The surface that the binder covered was mostly helical: a pair of neighbouring target helices and the turn between them, with a strand along one edge. Alanines, leucines and a proline made up its middle, and arginine and lysine side chains lined its rim. The target was a type II toxin-antitoxin system RelE/ParE family toxin from Blastopirellula, or possibly one domain of it.

Target sequence: MSRLRYSADAKTDLTNIAAHIAGDEPIAARRWLSKLREKCRFIASQPDIGDVREELGSDIRATALGRYVIYFRHRASGVEIVRILPGDCDPMYQQL

The starting design was a helical minibinder of 64 residues: MEDLFRRGIRALEASGSSGEEAFRLIARMLRPEARRGRSRRARRFIRDVFSVALKLYQILAEEQ

In silico complex, binder last:
């Protein structure tokens, strides 16, 4: 099973999303975090899933989690989560 | 509130790797609310926010 890590930007994305949801409903934020963790572990176990997004950079792939899109890439040591952005957000403006 | 969430993250970071110390810090932060007779709903909300912060910390700490 490939290793899983989060980029600095992805850690910030995750923290901000969790904080935003928790401000309205902490239980929903906790559930979202559980789904995120499960999805990221699934990505690490099957790194060929998702859509290739070569316009964002070599090896960048994307897959959905509800309203969000997880951007990730393969590394020699495993999978790196690069960004977690709202589905209506243009990743070209987020400097992947 | 996002402010409560970030306070939870700071408390967990201050505790290091010990869940027991993080629990003690969270309990200390909640004690003034309990002493003031604040509603059960308000105390539950604060506890739930800290639970979210704990889960996030655990996810990032399990990074492999």

All structures and effects on binding were computed, and none was measured. Each mutant was compared with the parent sequence, meaning the best design up to that point.

The first mutant combined E2→Y, F5→M and S51→V. In the binder's first helix, E2 had rested against target A19, and F5 against target A18 and A19; in its third helix, S51 had hydrogen-bonded to target R30. Predicted binding was about the same, and the parent sequence was kept. Y2 and M5 made no lasting contact and V51 only grazed target R30, but the binder shifted, forming hydrogen bonds from its S17 to target K11 and its E21 to target T15. These may have offset what was lost.

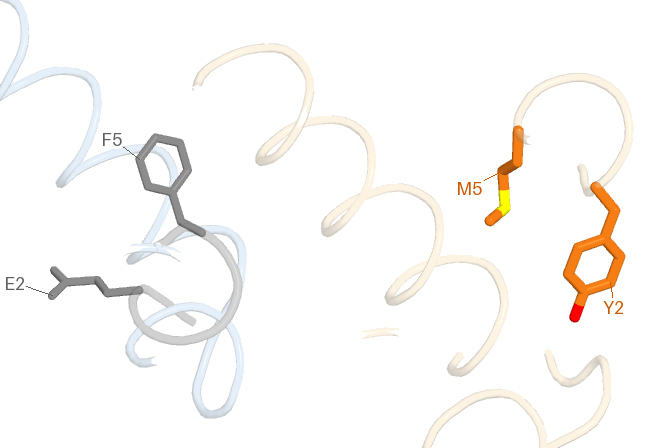
F5→M and E2→Y, with the old binder laid onto the new pose, old side chains gray and new ones orange; target residues, blue in close-ups, were too distant to draw here. In every panel, a dashed line is a polar contact in that particular model; the text counts only contacts that most of the models share.

E62→Q and E63→Y altered the binder's C-terminal tail, where E62 had formed salt bridges with target R37 and R41 and E63 had no regular partner. The result was a large predicted loss. The mutant could not be placed reliably on the target. Glutamine keeps the shape of glutamate without its charge, so losing the salt bridges was a plausible cause, though the tyrosine may have contributed.

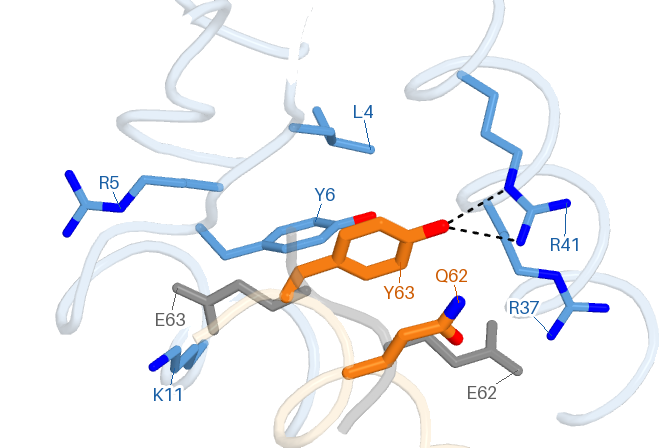
E62→Q and E63→Y, with target L4, Y6, K11, R37 and R41.

In the third helix, K55→V was paired with L56→R. Binder K55 had lain along target R30, L33 and S34, hydrogen-bonding to the serine, while L56 had nestled against target L14, T15 and L33. This mutant was predicted to bind far worse, and no dependable complex emerged. A long, charged arginine probably fitted poorly among the target's leucines.

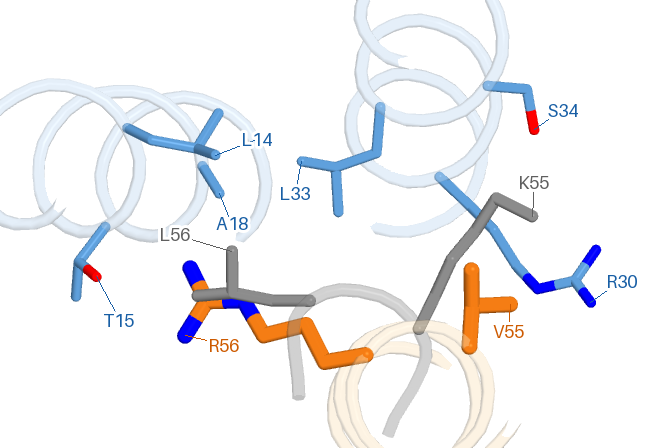
K55→V and L56→R laid onto the earlier design's pose, with target L14, T15, R30, L33 and S34.

Another mutant carried P32→R, D48→N and V52→P. Binder P32, in the second helix, had no persistent target contact; in the third, D48 had touched target P26, and V52 had sat among target A22, P26, A29 and R30. A much weaker binder was expected, and its position on the target was uncertain. Proline in mid-helix removes a backbone hydrogen bond, so V52→P may have distorted the main binding helix.

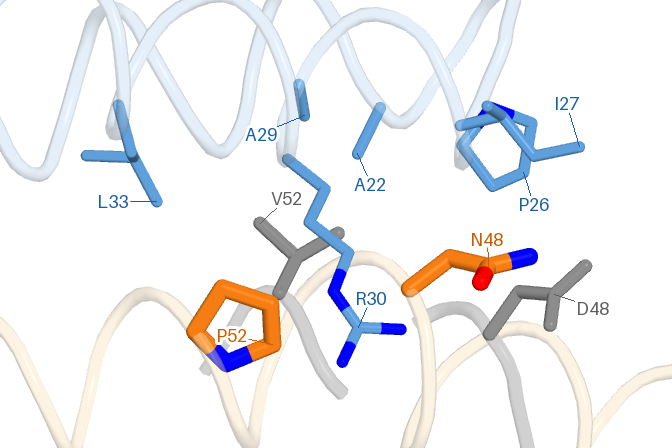
V52→P and D48→N, with target A22, P26, A29 and R30.

E2→L and V49→F replaced binder residues that had leaned on target A19 and P26, respectively. The pair was predicted to bind worse. L2 still met target A19, but F49 hardly reached target P26, and binder K55 no longer rested on target S34. The larger ring may have been unable to settle where valine had.

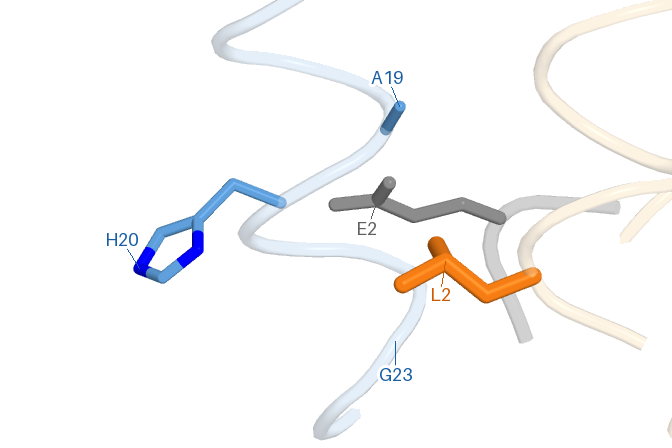
E2→L, with target A19, H20 and G23.

E2→S, F45→T and E62→M were spread across the interface: E2 had contacted target A19, F45 in the third helix had covered target P26, and E62 had paired with target R37 and R41. A predicted loss followed. S2 only brushed target A19, and neither T45 nor M62 held a contact. Giving up both nonpolar packing and salt bridges probably accounted for it, in unknown proportions.

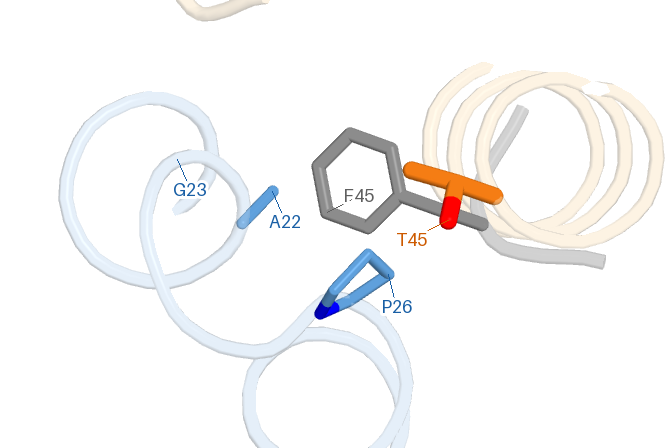
F45→T, with target A22, G23 and P26.

L60→G came with E63→S. At the end of the binder's third helix, L60 had pressed against target Y6 and K11, whereas E63 had no stable partner. The mutant was expected to be a far weaker binder and had no trustworthy placement. Glycine offers no side chain for packing and tends to loosen a helix, making it the likelier cause.

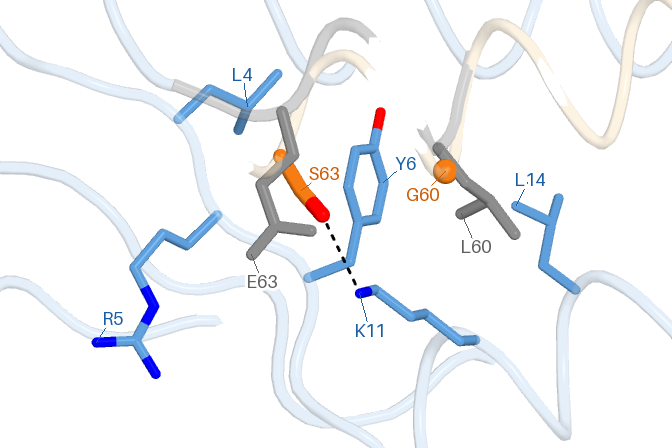
L60→G and E63→S, with target L4, Y6, K11 and L14.

M1→L, K55→W and L56→W were made together. Binder M1 had skimmed target G23, K55 had run alongside target R30, L33 and S34, and L56 had met target L14, T15 and L33. The predicted loss was large, with no well-defined binding arrangement. Adjacent tryptophans may have been too bulky to let the third helix lie against the target.

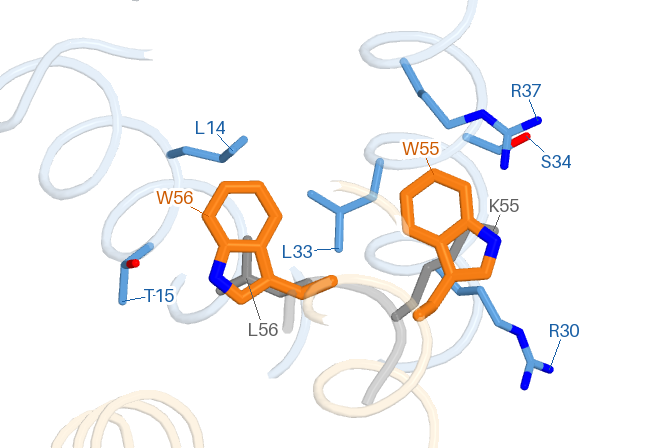
K55→W and L56→W, with target L14, T15, R30, L33 and S34.

In the tail, E62→K and Q64→F replaced the partner of target R37 and R41 and a residue whose backbone had hydrogen-bonded to that of target L4. This mutant was predicted to bind worse. F64 preserved the backbone bond, which needs no particular side chain, but K62 made no steady contact. Putting a positive charge near the target's arginines was the probable cost.

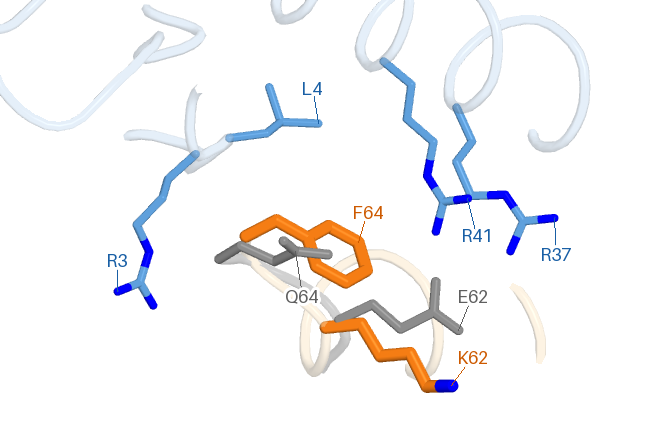
E62→K and Q64→F, with target R3, L4, R37 and R41.

V52→L, L60→K and E62→L changed the valine beside target A22, P26, A29 and R30, the leucine on target Y6 and K11, and the glutamate paired with target R37 and R41. Binding was predicted to be far worse. Without a reliable complex, the cause stayed open: crowding at binder position 52, poorer packing at 60 and the missing charge at 62 were all plausible.

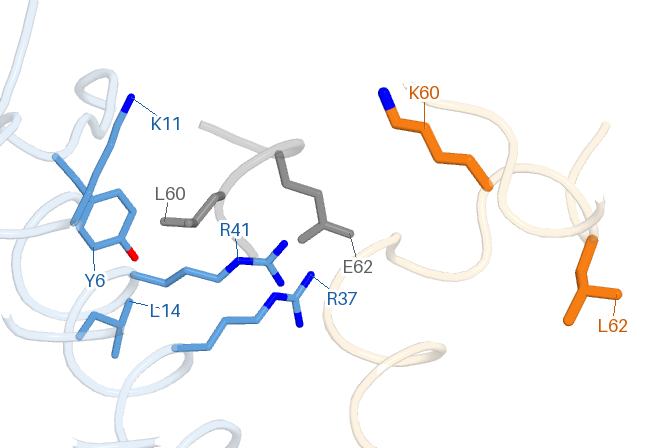
L60→K and E62→L laid onto the earlier design's pose, with target Y6, K11, R37 and R41.

F45→L and V52→K both involved binder residues touching target P26, with V52 also reaching target A22, A29 and R30. They brought a large predicted loss and left the binder's position unresolved. Lysine at 52 would have placed a long, positive side chain in a small nonpolar site beside target R30, which probably mattered more than the milder replacement at 45.

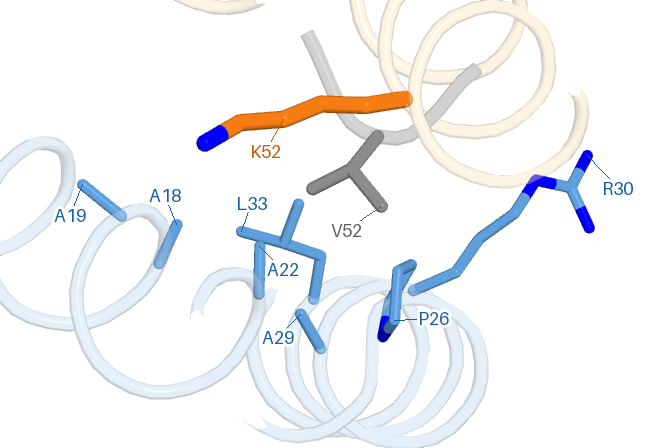
V52→K laid onto the earlier design's pose, with target A22, P26, A29 and R30.

I9→F was combined with K55→Y. I9, in the binder's first helix, had made no consistent contact, and K55 had lain over target R30, L33 and S34, its charge near the arginine's. The mutant was predicted to bind better and became the parent sequence. Y55 covered the same residues, F9 lightly touched target T15, and hydrogen bonds appeared from binder E2 to target H20 and from binder E63 to the backbone of target Y6. Tyrosine plausibly kept the packing while relieving charge repulsion, although its effect was not separated from that of F9.

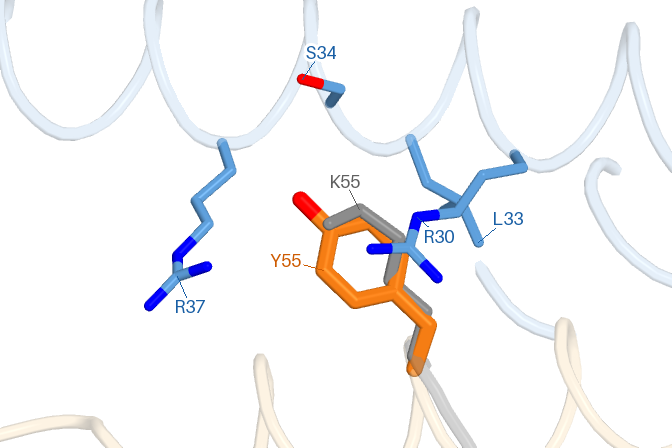
K55→Y, with target R30, L33, S34 and R37.

On that background came S18→T and D48→L. Binder S18 lay in a loop without a regular target contact, and D48 had rested on target P26. There was a predicted gain, so both replacements were carried forward. T18 remained unengaged, L48 lay against target P26, and the bond from binder E63 to target Y6 disappeared. Leucine probably suited the nonpolar proline ring better than a carboxylate had, though a contribution from T18 could not be excluded.

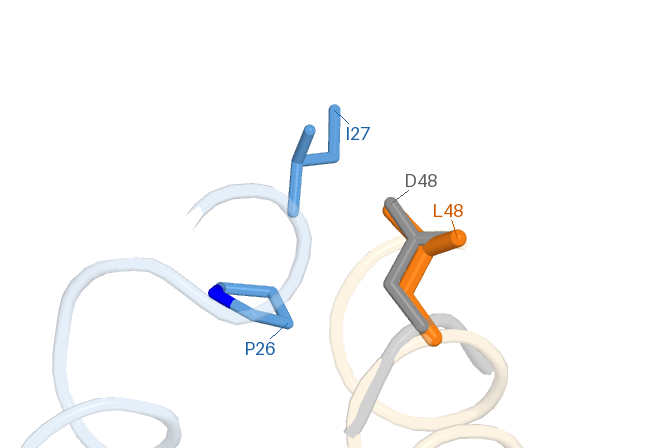
D48→L, with target P26 and I27.

E2→V and Q64→E lay at opposite ends of the binder. In the parent sequence, E2 touched target A19 and H20, while Q64 lay against target R3 and made a backbone hydrogen bond to it. A weaker binder was expected. V2 retained only target A19, and the tail bonded through E64 to the backbone of target L4 and through E63 to that of target Y6. Losing target H20 may have mattered, but the contacts gave no clear explanation.

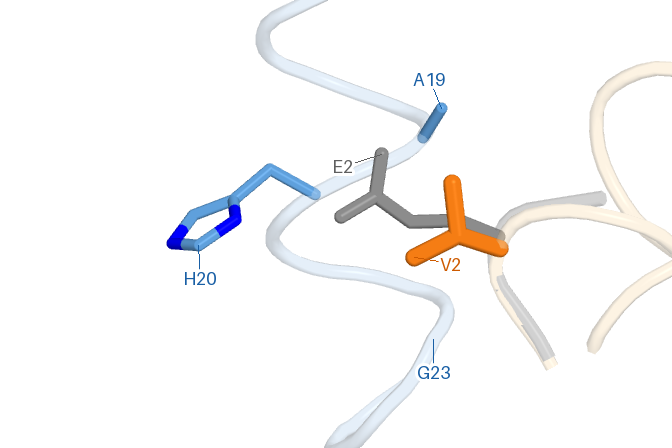
E2→V, with target A19, H20 and G23.

R6→L was tried with L56→S. Binder R6, in the first helix, had hydrogen-bonded to target N16 and touched target A19; L56 had sat against target L14, T15 and L33. Predicted binding was essentially unchanged, and the parent sequence stayed. L6 kept target A19 and S56 kept target L33, while binder Y55 gained a hydrogen bond to target S34 and binder L60 reached target L14. These neighbours may have compensated for the smaller side chain at 56.

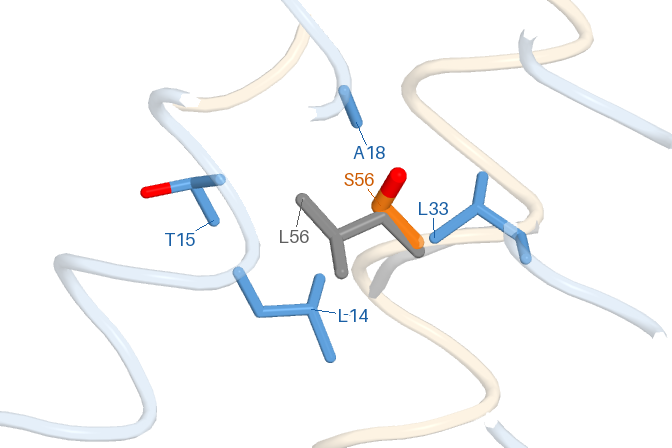
L56→S, with target L14, T15, A18 and L33.

A further mutant joined F5→L, Y55→A and E62→D. Binder F5 had covered target A18, A19 and A22; Y55 had hydrogen-bonded to target R30 and lain on it and on target L33 and S34; E62 had bridged target R37 and R41. It was predicted to bind far worse. D62 kept the salt bridges, but L5 lost its hold and A55 touched only target L33. Packing by binder R6, V49 and L56 also thinned. Removal of the aromatic rings therefore seemed more damaging than shortening the acid.

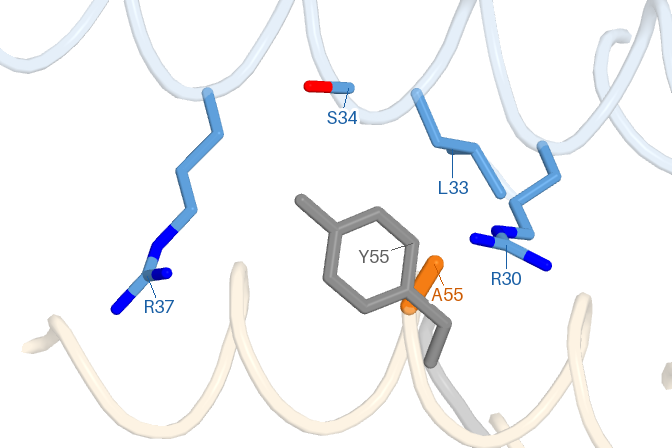
Y55→A, with target R30, L33, S34 and R37.

F5→H and Q64→N replaced the ring over target A18, A19 and A22 and the tail residue bonded to target R3. A large predicted loss resulted. H5 had no stable contact, and N64 touched target R3 without the hydrogen bond. Binder M1, E2 and R6 lost contacts too, while binder E21 met target K11 and T15 and binder L25 met target A18. The more polar histidine may have released the first helix from the alanine patch.

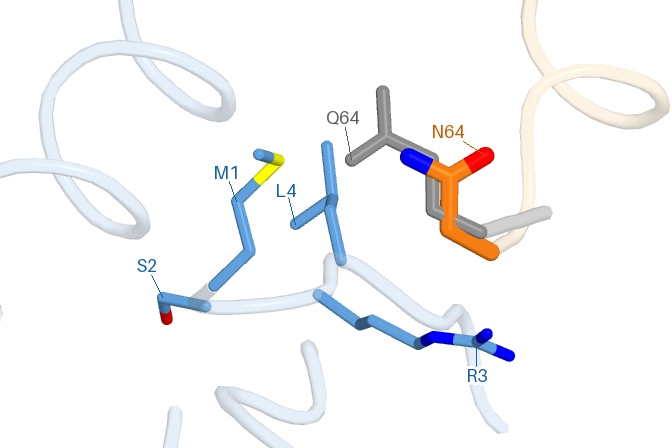
Q64→N, with target M1, S2, R3 and L4.

F9→K accompanied L56→Y. Binder F9 had just reached target T15, and L56 had fitted against target L14, T15 and L33. The mutant was expected to be a much weaker binder, and no convincing complex was obtained. As with arginine and tryptophan at 56, tyrosine may have been too large for a site that had tolerated serine, though the lysine could also have played a part.

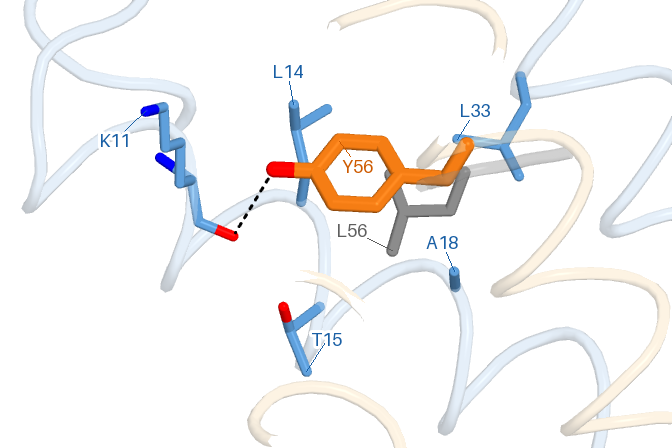
L56→Y, with target K11, L14, T15, A18 and L33.

P32→A and R35→A in the binder's second helix were combined with R43→Q in its third. None of these residues had made a sustained target contact. The mutant was predicted to bind better and was adopted as the parent sequence. The new residues were equally unengaged, so contacts did not explain the gain. Alanine in place of proline may have steadied the helix, and shedding positive charge may have eased the approach to an arginine-rich surface.

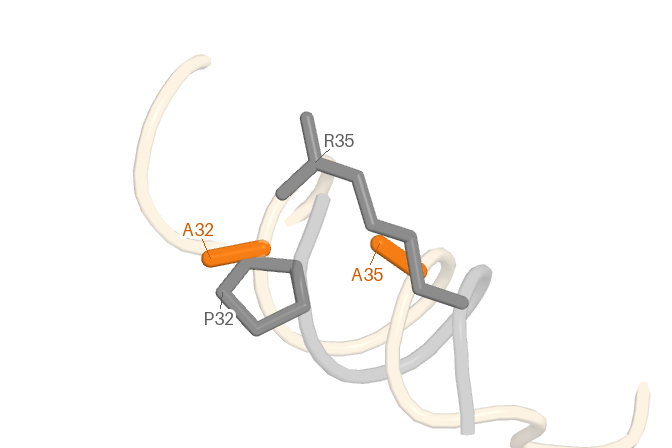
P32→A and R35→A, with no target residue near enough to draw.

That mutant was the best design overall and was predicted to bind far better than the start, in a confidently modelled interface. It carried I9→F, S18→T, P32→A, R35→A, R43→Q, D48→L and K55→Y.

Final sequence: MEDLFRRGFRALEASGSTGEEAFRLIARMLRAEAARGRSRRAQRFIRLVFSVALYLYQILAEEQ

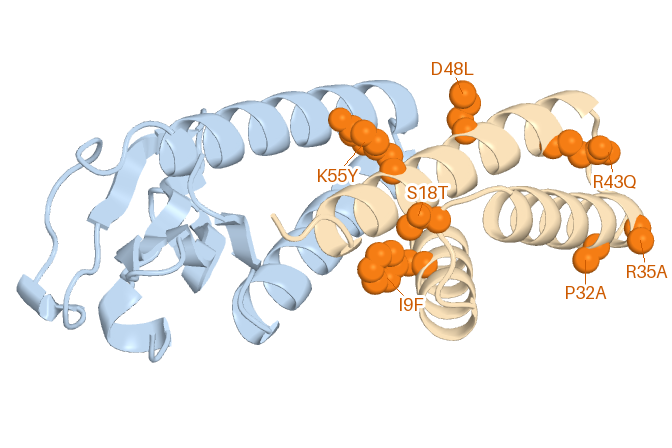
The whole final complex, with the target pale blue, the binder pale orange and side chains that differ from the start as orange spheres.

The predictions favored a binder whose third helix presented a nonpolar face to the target, although every preference was inferred from replacements made in combination. Binder F45, L48 and V49 gathered around target P26, a compact V52 fitted by target P26 and A29, and I59 and L60 met target Y6. Tyrosine was favored at binder position 55, where it covered target L33 and S34 and hydrogen-bonded to target R30 without a like charge. In the first helix, phenylalanine at 5 suited target A18, A19 and A22, supported by E2 on target A19 and F9 on target T15; only methionine, in a shifted pose, replaced F5 without a predicted loss. In the tail, the favored arrangement was glutamate at 62 facing target R37 and R41, with the backbone of Q64 bonded to target L4.

The predictions disfavored mutants with proline or longer side chains at binder position 52, anything larger than leucine at 56, glycine or lysine at 60, or a neutral or positive residue at 62. Away from the interface, they leaned toward helix-forming residues and less positive charge.